Designing a minibinder against the epoxide hydrolase EphG

The target is the epoxide hydrolase EphG from Nocardioides.

Target sequence: MTEPLAVVRAFLQHLSADETDQAVALLAPDVVWRNTGLPTVRGEKVADALQMLTRRGVGVGVELHHAAADGSTVLTDRHDTLTFKAYGSRFHVDGTFEVRDGLITLWDDRYSWGAASVASVVGLLRLLRRTR

Starting binder sequence: SAELFERLERLMAAAATVDPEDEEAMEAFMDDMESFIDDVENEEDESDEDDEEEEEIRARVALQFPGFFPKLLSYVFYKVLRQ

This is the structural model for those sequences.
């Protein structure tokens, strides 16, 4: 599985199936994981972070709307749902991946915590007003 | 249900202020969040009609709690970066 688009689809599919070891097998030794507003994680620490999230009971669901390759670059338009027990948060993600020799070298997820936070804060403020 | 709302407010405040580099504080926060989620799930079958609708809205807001995952991800990322 060396085609960039196929590699990224498989990676996301493994993550959403809770197949963390198989997802990690698609990461390059020098992988870079970027997330908007969070520290960048590199190399073997990416696998460590994914495995720690799984052990702590964090799951992810992926709704892949579009994916397209431009050479070794793959662009995705998706919604991810992060879960912890019954609690879940669904948000839009624009992802950029680089693939080299069938392995992901860049995993750059971009999303807006601000927009999701604003909507949730507005809803909470409405509930708070009702309890006065 | 007023008790659940007060707990949600405390969890929201904790999420905003907890230091993701403080393992003891983060693990306590995670345990509190887990307990709250369990209690919300157990309370969704109790009824007082006005309070029930309000509780359902509160429960859904709690299930969409906006600060939890960014803080949890920060905690995990800082923990692996320290290794």
């Amino acid at each position: 599985m060396t085609e960039p688009l196929a590699v990224v689809r498989a990676f996301l599919q493994h993550l959403s199936a809770d197949e963390t070891d198989q997802a990690v097998a698609l990461l390059a030794p020098d992988v870079v994981w970027r997330n908007t507003g969070l520290p960048t994680v590199r190399g073997e620490k990416v696998a460590d972070a994914l495995q720690m999230l799984t052990r702590r009971g964090v799951g992810v669901g992926v709704e892949l709307h579009h994916a397209a390759a431009d050479g070794s670059t793959v662009l995705t338009d998706r919604h991810d749902t992060l879960t912890f027990k019954a609690y879940g948060s669904r948000f839009h993600v624009d992802g950029t991946f680089e693939v080299r020799d069938g392995l992901i070298t860049l995993w750059d997820d971009r999303y807006s915590w601000g927009a999701a936070s604003v909507a949730s804060v507005v809803g909470l403020l409405r509930l708070l007003r009702r309890t006065r | 249900s007023a008790e659940l709302f007060e707990r949600l407010e405390r969890l929201m405040a904790a999420a905003a202020t907890v230091d993701p580099e403080d393992e003891e504080a983060m693990e306590a926060f995670m345990d509190d969040m887990e307990s709250f989620i369990d209690d919300v799930e157990n309370e969704e079958d109790e009824s007082d009609e006005d309070d029930e609708e309000e509780e359902e809205i509160r429960a859904r807001v709690a299930l969409q709690f906006p600060g939890f995952f960014p803080k949890l991800l920060s905690y995990v990322f800082y923990k692996v970066l320290r290794q």

All structures and outcomes here are computed predictions, not measurements.

1. The binder with Phe77Asn is predicted to be a weaker hit than the starting design. In binder helix 3, Phe77 rests against target Trp33, Leu38, Pro39, Val41 and Ala49. Asparagine trades all this for a hydrogen bond to the Pro39 backbone, apparently poor compensation at such a nonpolar site.

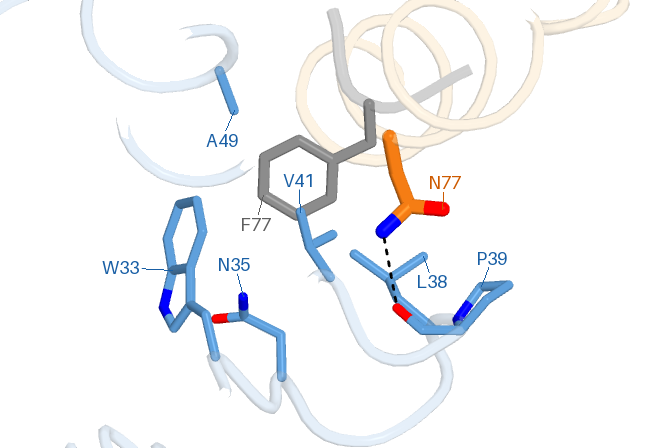
Phe77Asn beside target Trp33, Leu38, Pro39 and Val41, with the old side chain gray, the new one orange and target residues blue. In every panel, a dashed line is a polar contact in that particular model; the discussion ignores those that don't recur across predictions.

2. Met30Ile is a predicted gain for binding and becomes the current lead. In binder helix 2, methionine touches target Arg56 and Phe84, while isoleucine touches only Arg56. The contacts do not explain the gain, though a less flexible side chain may cost less to hold in place.

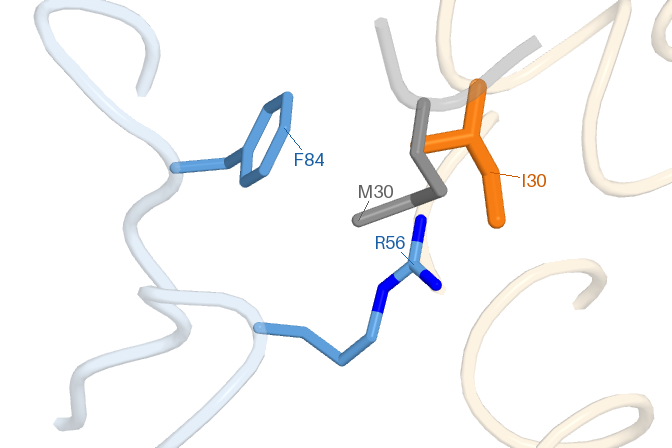
Met30Ile with target Arg56 and Phe84.

3. Against the current lead, Phe69Tyr likely ties on predicted binding and is not kept. Either ring, in helix 3, lies against target Leu82, Thr83, Phe84, Tyr87 and Ser89. Tyrosine adds hydrogen bonds to the target backbone, which may only repay the cost of taking its hydroxyl out of water.

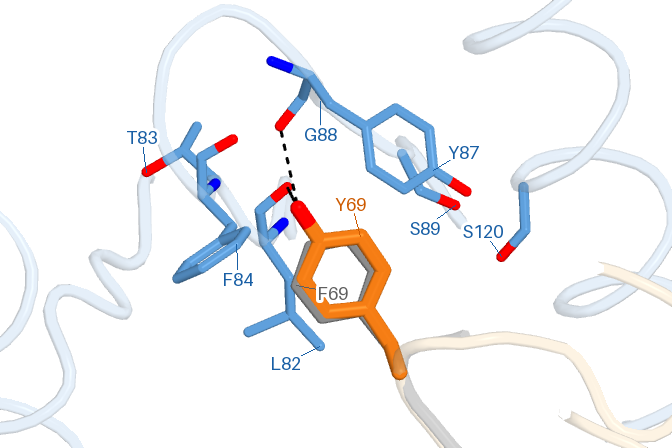
Phe69Tyr among target Leu82, Thr83, Phe84, Tyr87 and Ser89.

4. With Glu34Gly, Val61Ile and Phe65Leu, the complex is predicted to form about as readily, so the lead stands. Glycine gives up helix 2's salt bridge from position 34 to target Lys85. In helix 3, positions 61 and 65 leave target Val121, and the backbone hydrogen bond at 65 moves from target Ser117 to Tyr87 as the binder resettles. That salt bridge seems dispensable, at least in this combination.

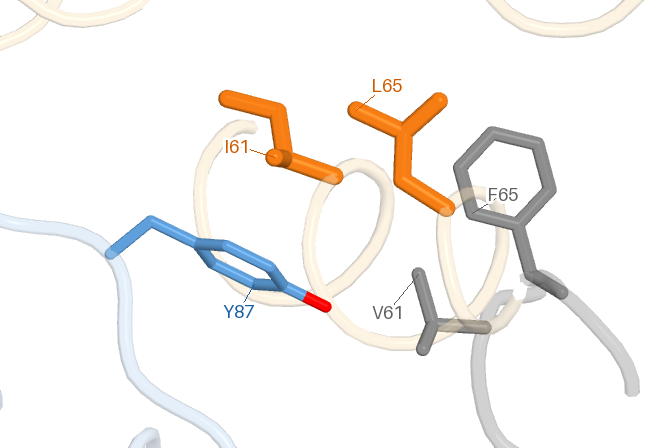
Phe65Leu and Val61Ile near target Tyr87, with the old binder laid onto the new pose.

5. The binder with Ile30Ala, Glu49Trp and Leu81Gly is a far weaker predicted hit and is dropped. It cannot be placed reliably on the target, so its contacts are unknown. The edits shrink two contacting side chains, Ile30 by target Arg56 and Leu81 by target Pro39, and add bulk at a position with no lasting contact. No single edit can be blamed.

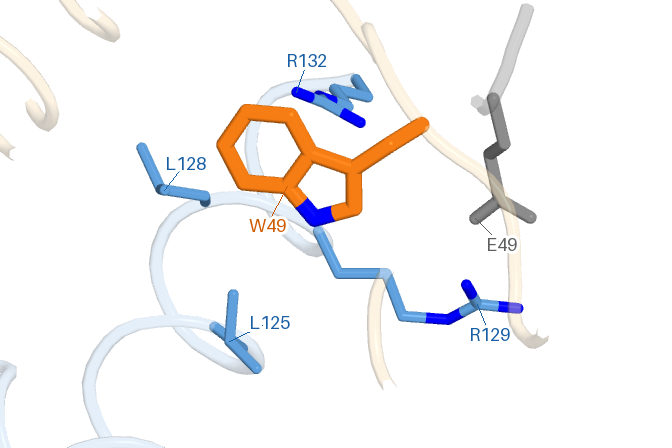
Glu49Trp near target Leu125, Leu128, Arg129 and Arg132, with the variant laid onto the earlier design's pose.

6. Met33Arg is a large predicted loss for binding and is discarded. In helix 2, Met33 touches target Tyr87 and Leu124, whereas the arginine variant yields no trustworthy complex. A charge is probably hard to accommodate between these largely nonpolar side chains.

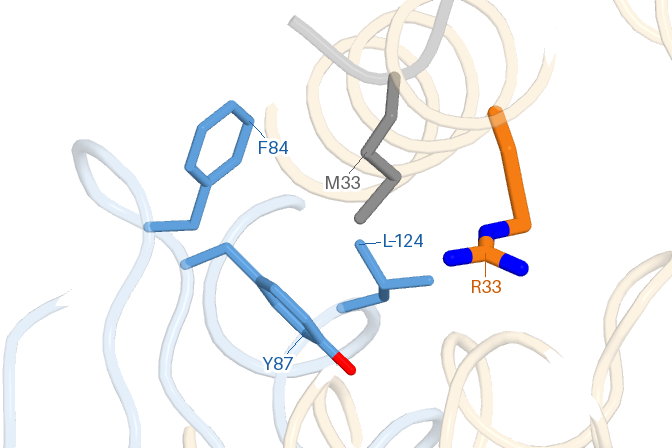
Met33Arg near target Phe84, Tyr87 and Leu124, with the variant laid onto the earlier design's pose.

7. Against the current lead, Phe65Gln is expected to tie on binding, and the lead is unchanged. The binder repositions, and residue 65 exchanges target Ser117 and Val121 for side-chain contact and a backbone hydrogen bond with Tyr87. As the leucine in variant 4 also suggests, this position does not seem to need a ring.

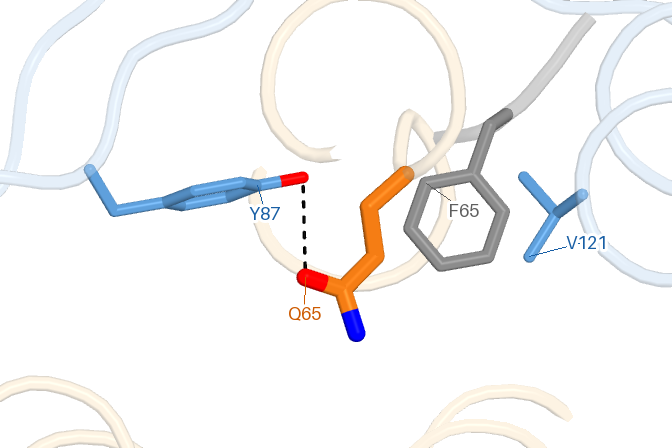
Phe65Gln near target Tyr87 and Val121, with the old binder laid onto the new pose.

8. With Phe68Ile, Ser74Tyr and Phe77Ile, all in helix 3, the modelled complex forms far less readily, and the lead stays. In the altered pose, position 68 loses target Phe84 and Tyr87, and position 77 loses target Trp33, Asn35 and Ala49. Tyr74 gains contact with target Leu38 and Pro39. Removing two large rings plausibly outweighs this, though the effects cannot be separated.

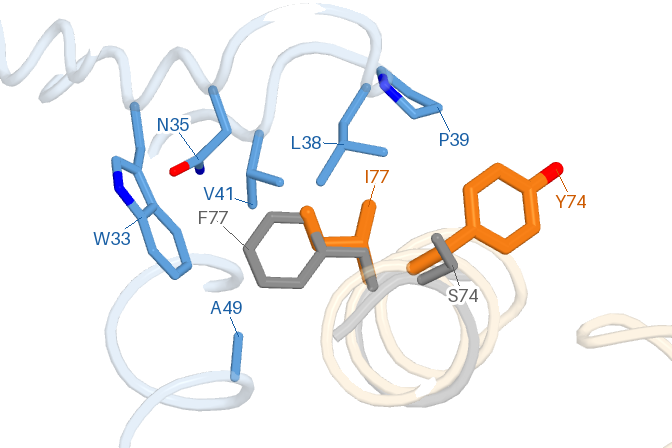
Phe77Ile and Ser74Tyr with target Trp33, Asn35, Leu38, Pro39, Val41 and Ala49.

9. The binder with Ile37Trp is a weaker predicted hit than the current lead and is set aside. From helix 2, isoleucine reaches target Phe84, Ala86, Tyr87 and Leu127. Tryptophan keeps only Ala86 and the binder moves, suggesting that the ring is too bulky to sit where isoleucine does.

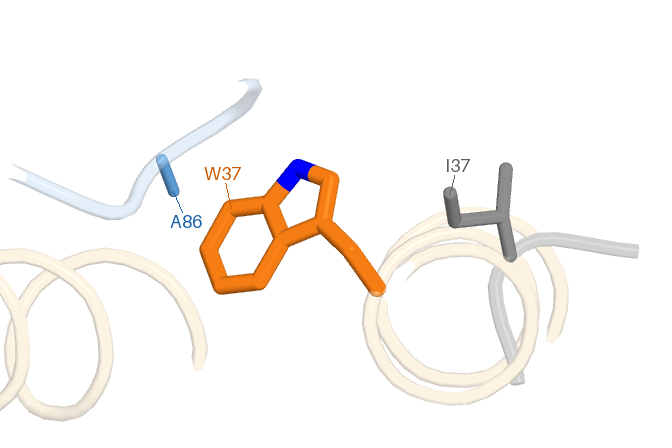
Ile37Trp beside target Ala86, with the old binder laid onto the new pose.

10. The combination of Glu34Ile, Glu46Lys and Tyr78Gly is a large predicted loss for binding and is not kept. Ile34 retains target Phe84 but not Lys85, Gly78 gives up target Pro39, and loop position 46 stays off the interface. As the pose changes, binder Met33 and Phe68 lose target Tyr87. Since variant 4 tolerates losing the Lys85 salt bridge, the lost nonpolar contacts, or a helix loosened by glycine, are likelier causes.

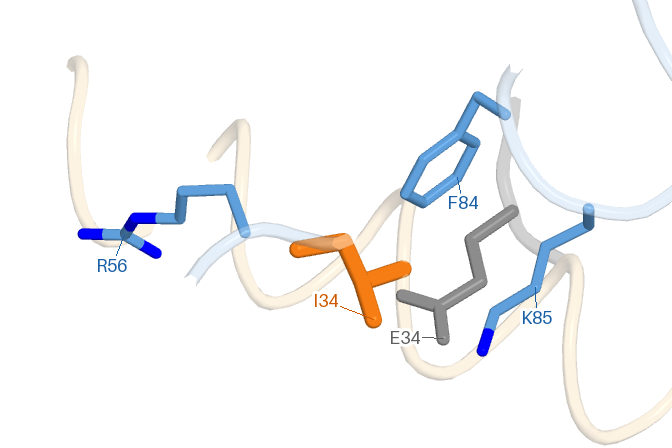
Glu34Ile with target Arg56, Phe84 and Lys85.

11. Against the current lead, the variant with Val61Ile, Leu73Phe and Leu81Asn likely wins on predicted binding, and all three helix 3 edits carry forward. Position 61 moves from target Val121 to Tyr87, and Phe73 adds target Leu82 to its contacts with Leu38 and Leu53. Asn81 trades contact with target Pro39 for a hydrogen bond to the Thr40 backbone, keeping the backbone bond with Lys45. Binder Asp31 also pairs with target Arg56. Any of these could contribute.

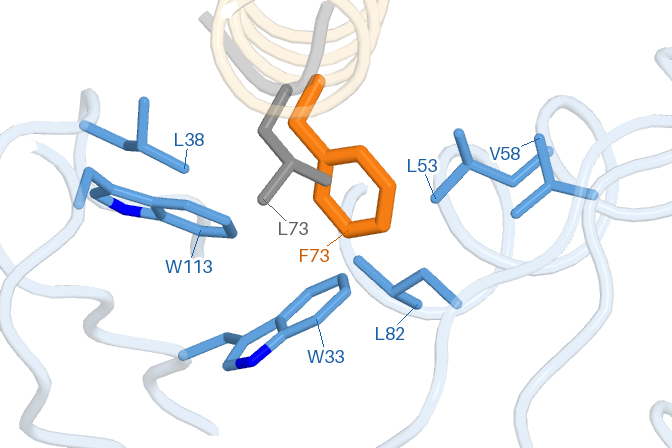
Leu73Phe among target Trp33, Leu38, Leu53, Val58 and Leu82.

12. With Glu41His, Ile61Met and Phe73Leu, the complex is expected to form about as readily, so the lead remains. Although the binder moves, positions 41 and 61 still touch target Ala86 and Tyr87, respectively. Leu73 loses target Leu82, and binder Asp31 loses its salt bridge. The tie cautions against crediting Phe73 alone for the previous gain.

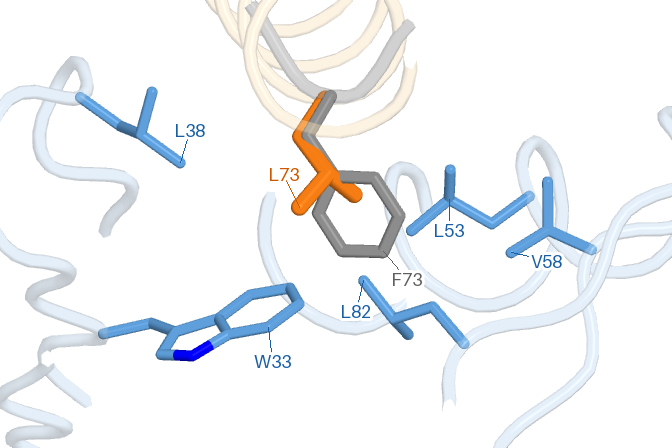
Phe73Leu among target Trp33, Leu38, Leu53, Val58 and Leu82.

13. The binder with Ile30Lys is predicted to be a far weaker hit and is dropped. Isoleucine lies against target Arg56, but with lysine no dependable binding arrangement emerges. Repulsion between the two positive charges is a reasonable inference, since uncharged methionine and isoleucine are both accommodated.

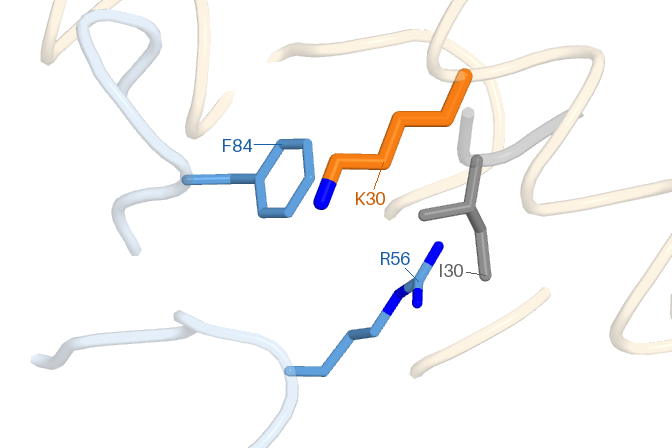
Ile30Lys near target Arg56 and Phe84, with the variant laid onto the earlier design's pose.

14. Ala59Glu is predicted to be binding-neutral and is not adopted. Neither residue at this helix 3 position makes lasting contact with the target, so the new charge presumably has little to act on.

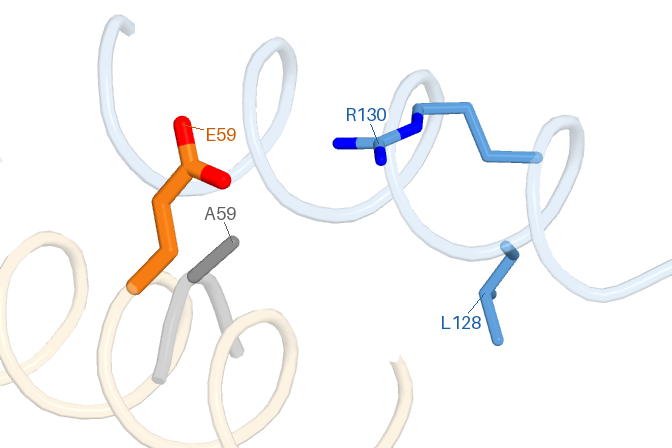
Ala59Glu with target Leu128 and Arg130.

15. Against the current lead, the variant with Glu34Ile, Ile37Val and Ser74Ile loses heavily on predicted binding and is discarded. Ile34 loses target Lys85, Val37 loses target Ala86, and Ile74 sits more closely against target Leu38. The binder moves, and its Met33 and Phe68 again lose target Tyr87. Glu34Ile is shared with variant 10, which makes it suspect, but it is never tested alone.

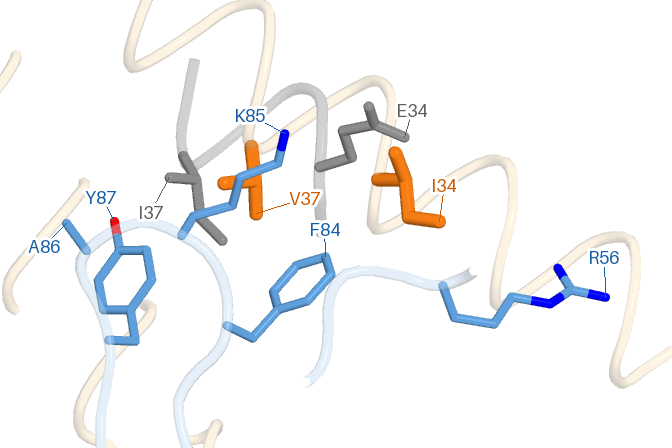
Ile37Val and Glu34Ile with target Phe84, Lys85, Ala86 and Tyr87.

16. With Leu72Phe, the modelled complex forms about as readily, and the lead is unchanged. In helix 3, leucine only grazes target Leu53 and Val58, while phenylalanine meets both, plus Arg56 and Phe84. However, binder Asp31 loses target Arg56 and binder Met33 loses target Phe84, so gains and losses may cancel.

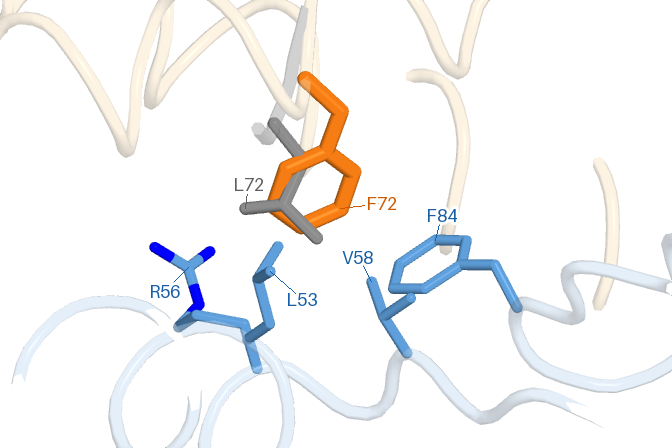
Leu72Phe with target Leu53, Arg56, Val58 and Phe84.

17. The binder with Asp31Phe is predicted to be a comparable hit and is not kept. The salt bridge from this helix 2 position to target Arg56 disappears, the ring finds no stable partner, and binder Phe73 slips away from target Leu38. This salt bridge appears to contribute little.

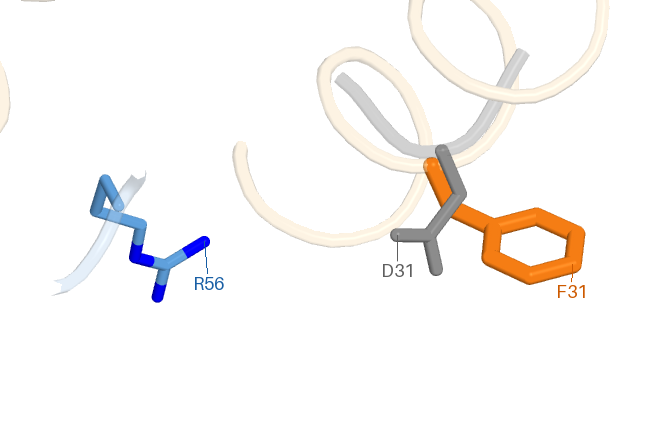
Asp31Phe with target Arg56.

18. Glu41Gln is expected to be binding-neutral, so the lead stands. Both side chains reach from helix 2 to target Ala86, a contact that needs no charge. The bridge between binder Asp31 and target Arg56 is lost again, without evident cost.

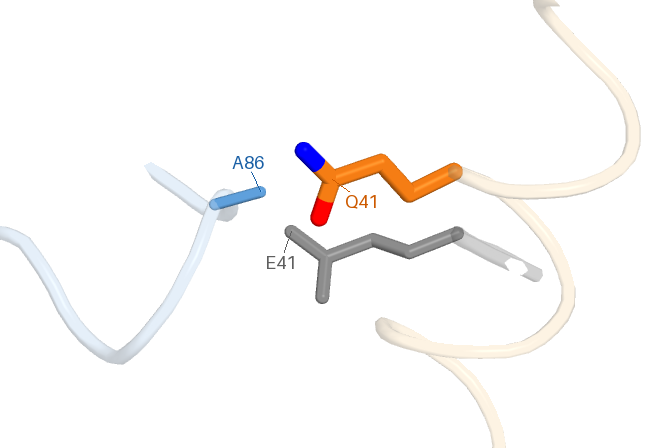
Glu41Gln with target Ala86.

19. Against the current lead, Pro70Lys likely wins on predicted binding and is kept. Both residues touch target Trp113, but the binder resettles. Its Ala62 gains target Tyr87 and its Phe65 gains target Phe84, while its Met33 loses both, its Ile37 loses target Ala86, and its Arg58 nears the like-charged target Arg126. These mixed changes do not clearly explain the gain. Replacing proline, which cannot donate a backbone hydrogen bond, may let helix 3 sit better.

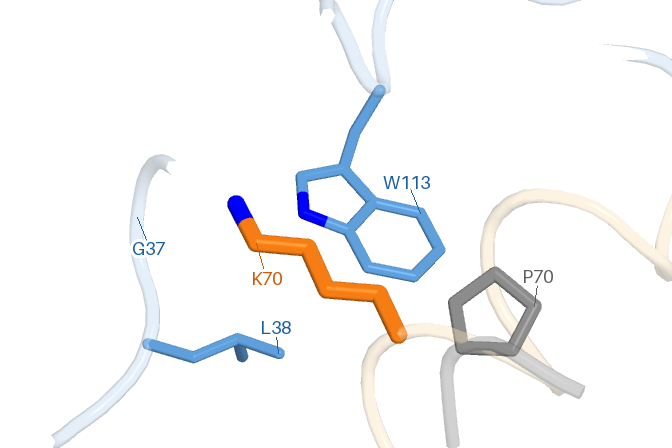
Pro70Lys with target Gly37, Leu38 and Trp113.

The best design overall is variant 19, carrying Met30Ile, Val61Ile, Pro70Lys, Leu73Phe and Leu81Asn. Its interface is confidently modelled, and it is predicted to bind far better than the starting design.

Final binder sequence: SAELFERLERLMAAAATVDPEDEEAMEAFIDDMESFIDDVENEEDESDEDDEEEEEIRARIALQFPGFFKKLFSYVFYKVNRQ

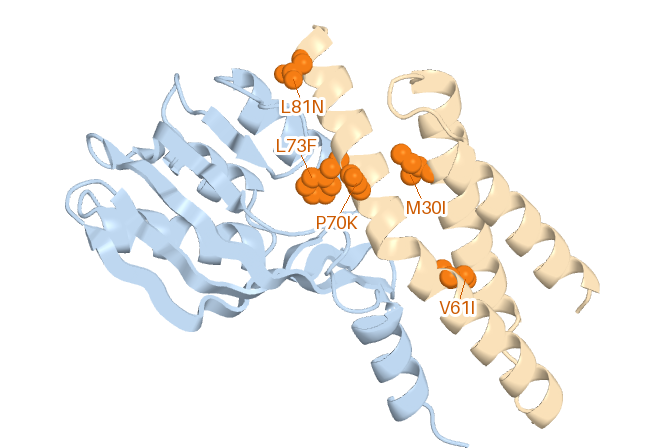
The final complex, with the target pale blue, the binder pale orange and side chains that differ from the start as orange spheres.

The predictions favor a broad nonpolar face on binder helix 3. Position 77 suits a large ring against target Trp33, Leu38, Pro39 and Val41. Position 69 takes phenylalanine or tyrosine along the target's strands around Leu82 to Ser89, and position 73 takes phenylalanine or leucine against target Leu38 and Leu53. Binder Phe68 and Tyr78 are worth retaining, although they are changed only in combinations. Lysine is preferred to proline at 70, and Asn81 offers a hydrogen bond to the target backbone near the helix end.

On helix 2, the predictions favor medium-sized nonpolar side chains: isoleucine at 30 beside target Arg56, methionine at 33, and isoleucine at 37 against target Phe84 and Tyr87. The salt bridges from binder positions 31 and 34 appear optional, and positions 41, 59 and 65 tolerate change. The predictions argue against positive charge at 30 or 33, tryptophan at 37, a small polar residue at 77 and, less certainly, isoleucine at 34.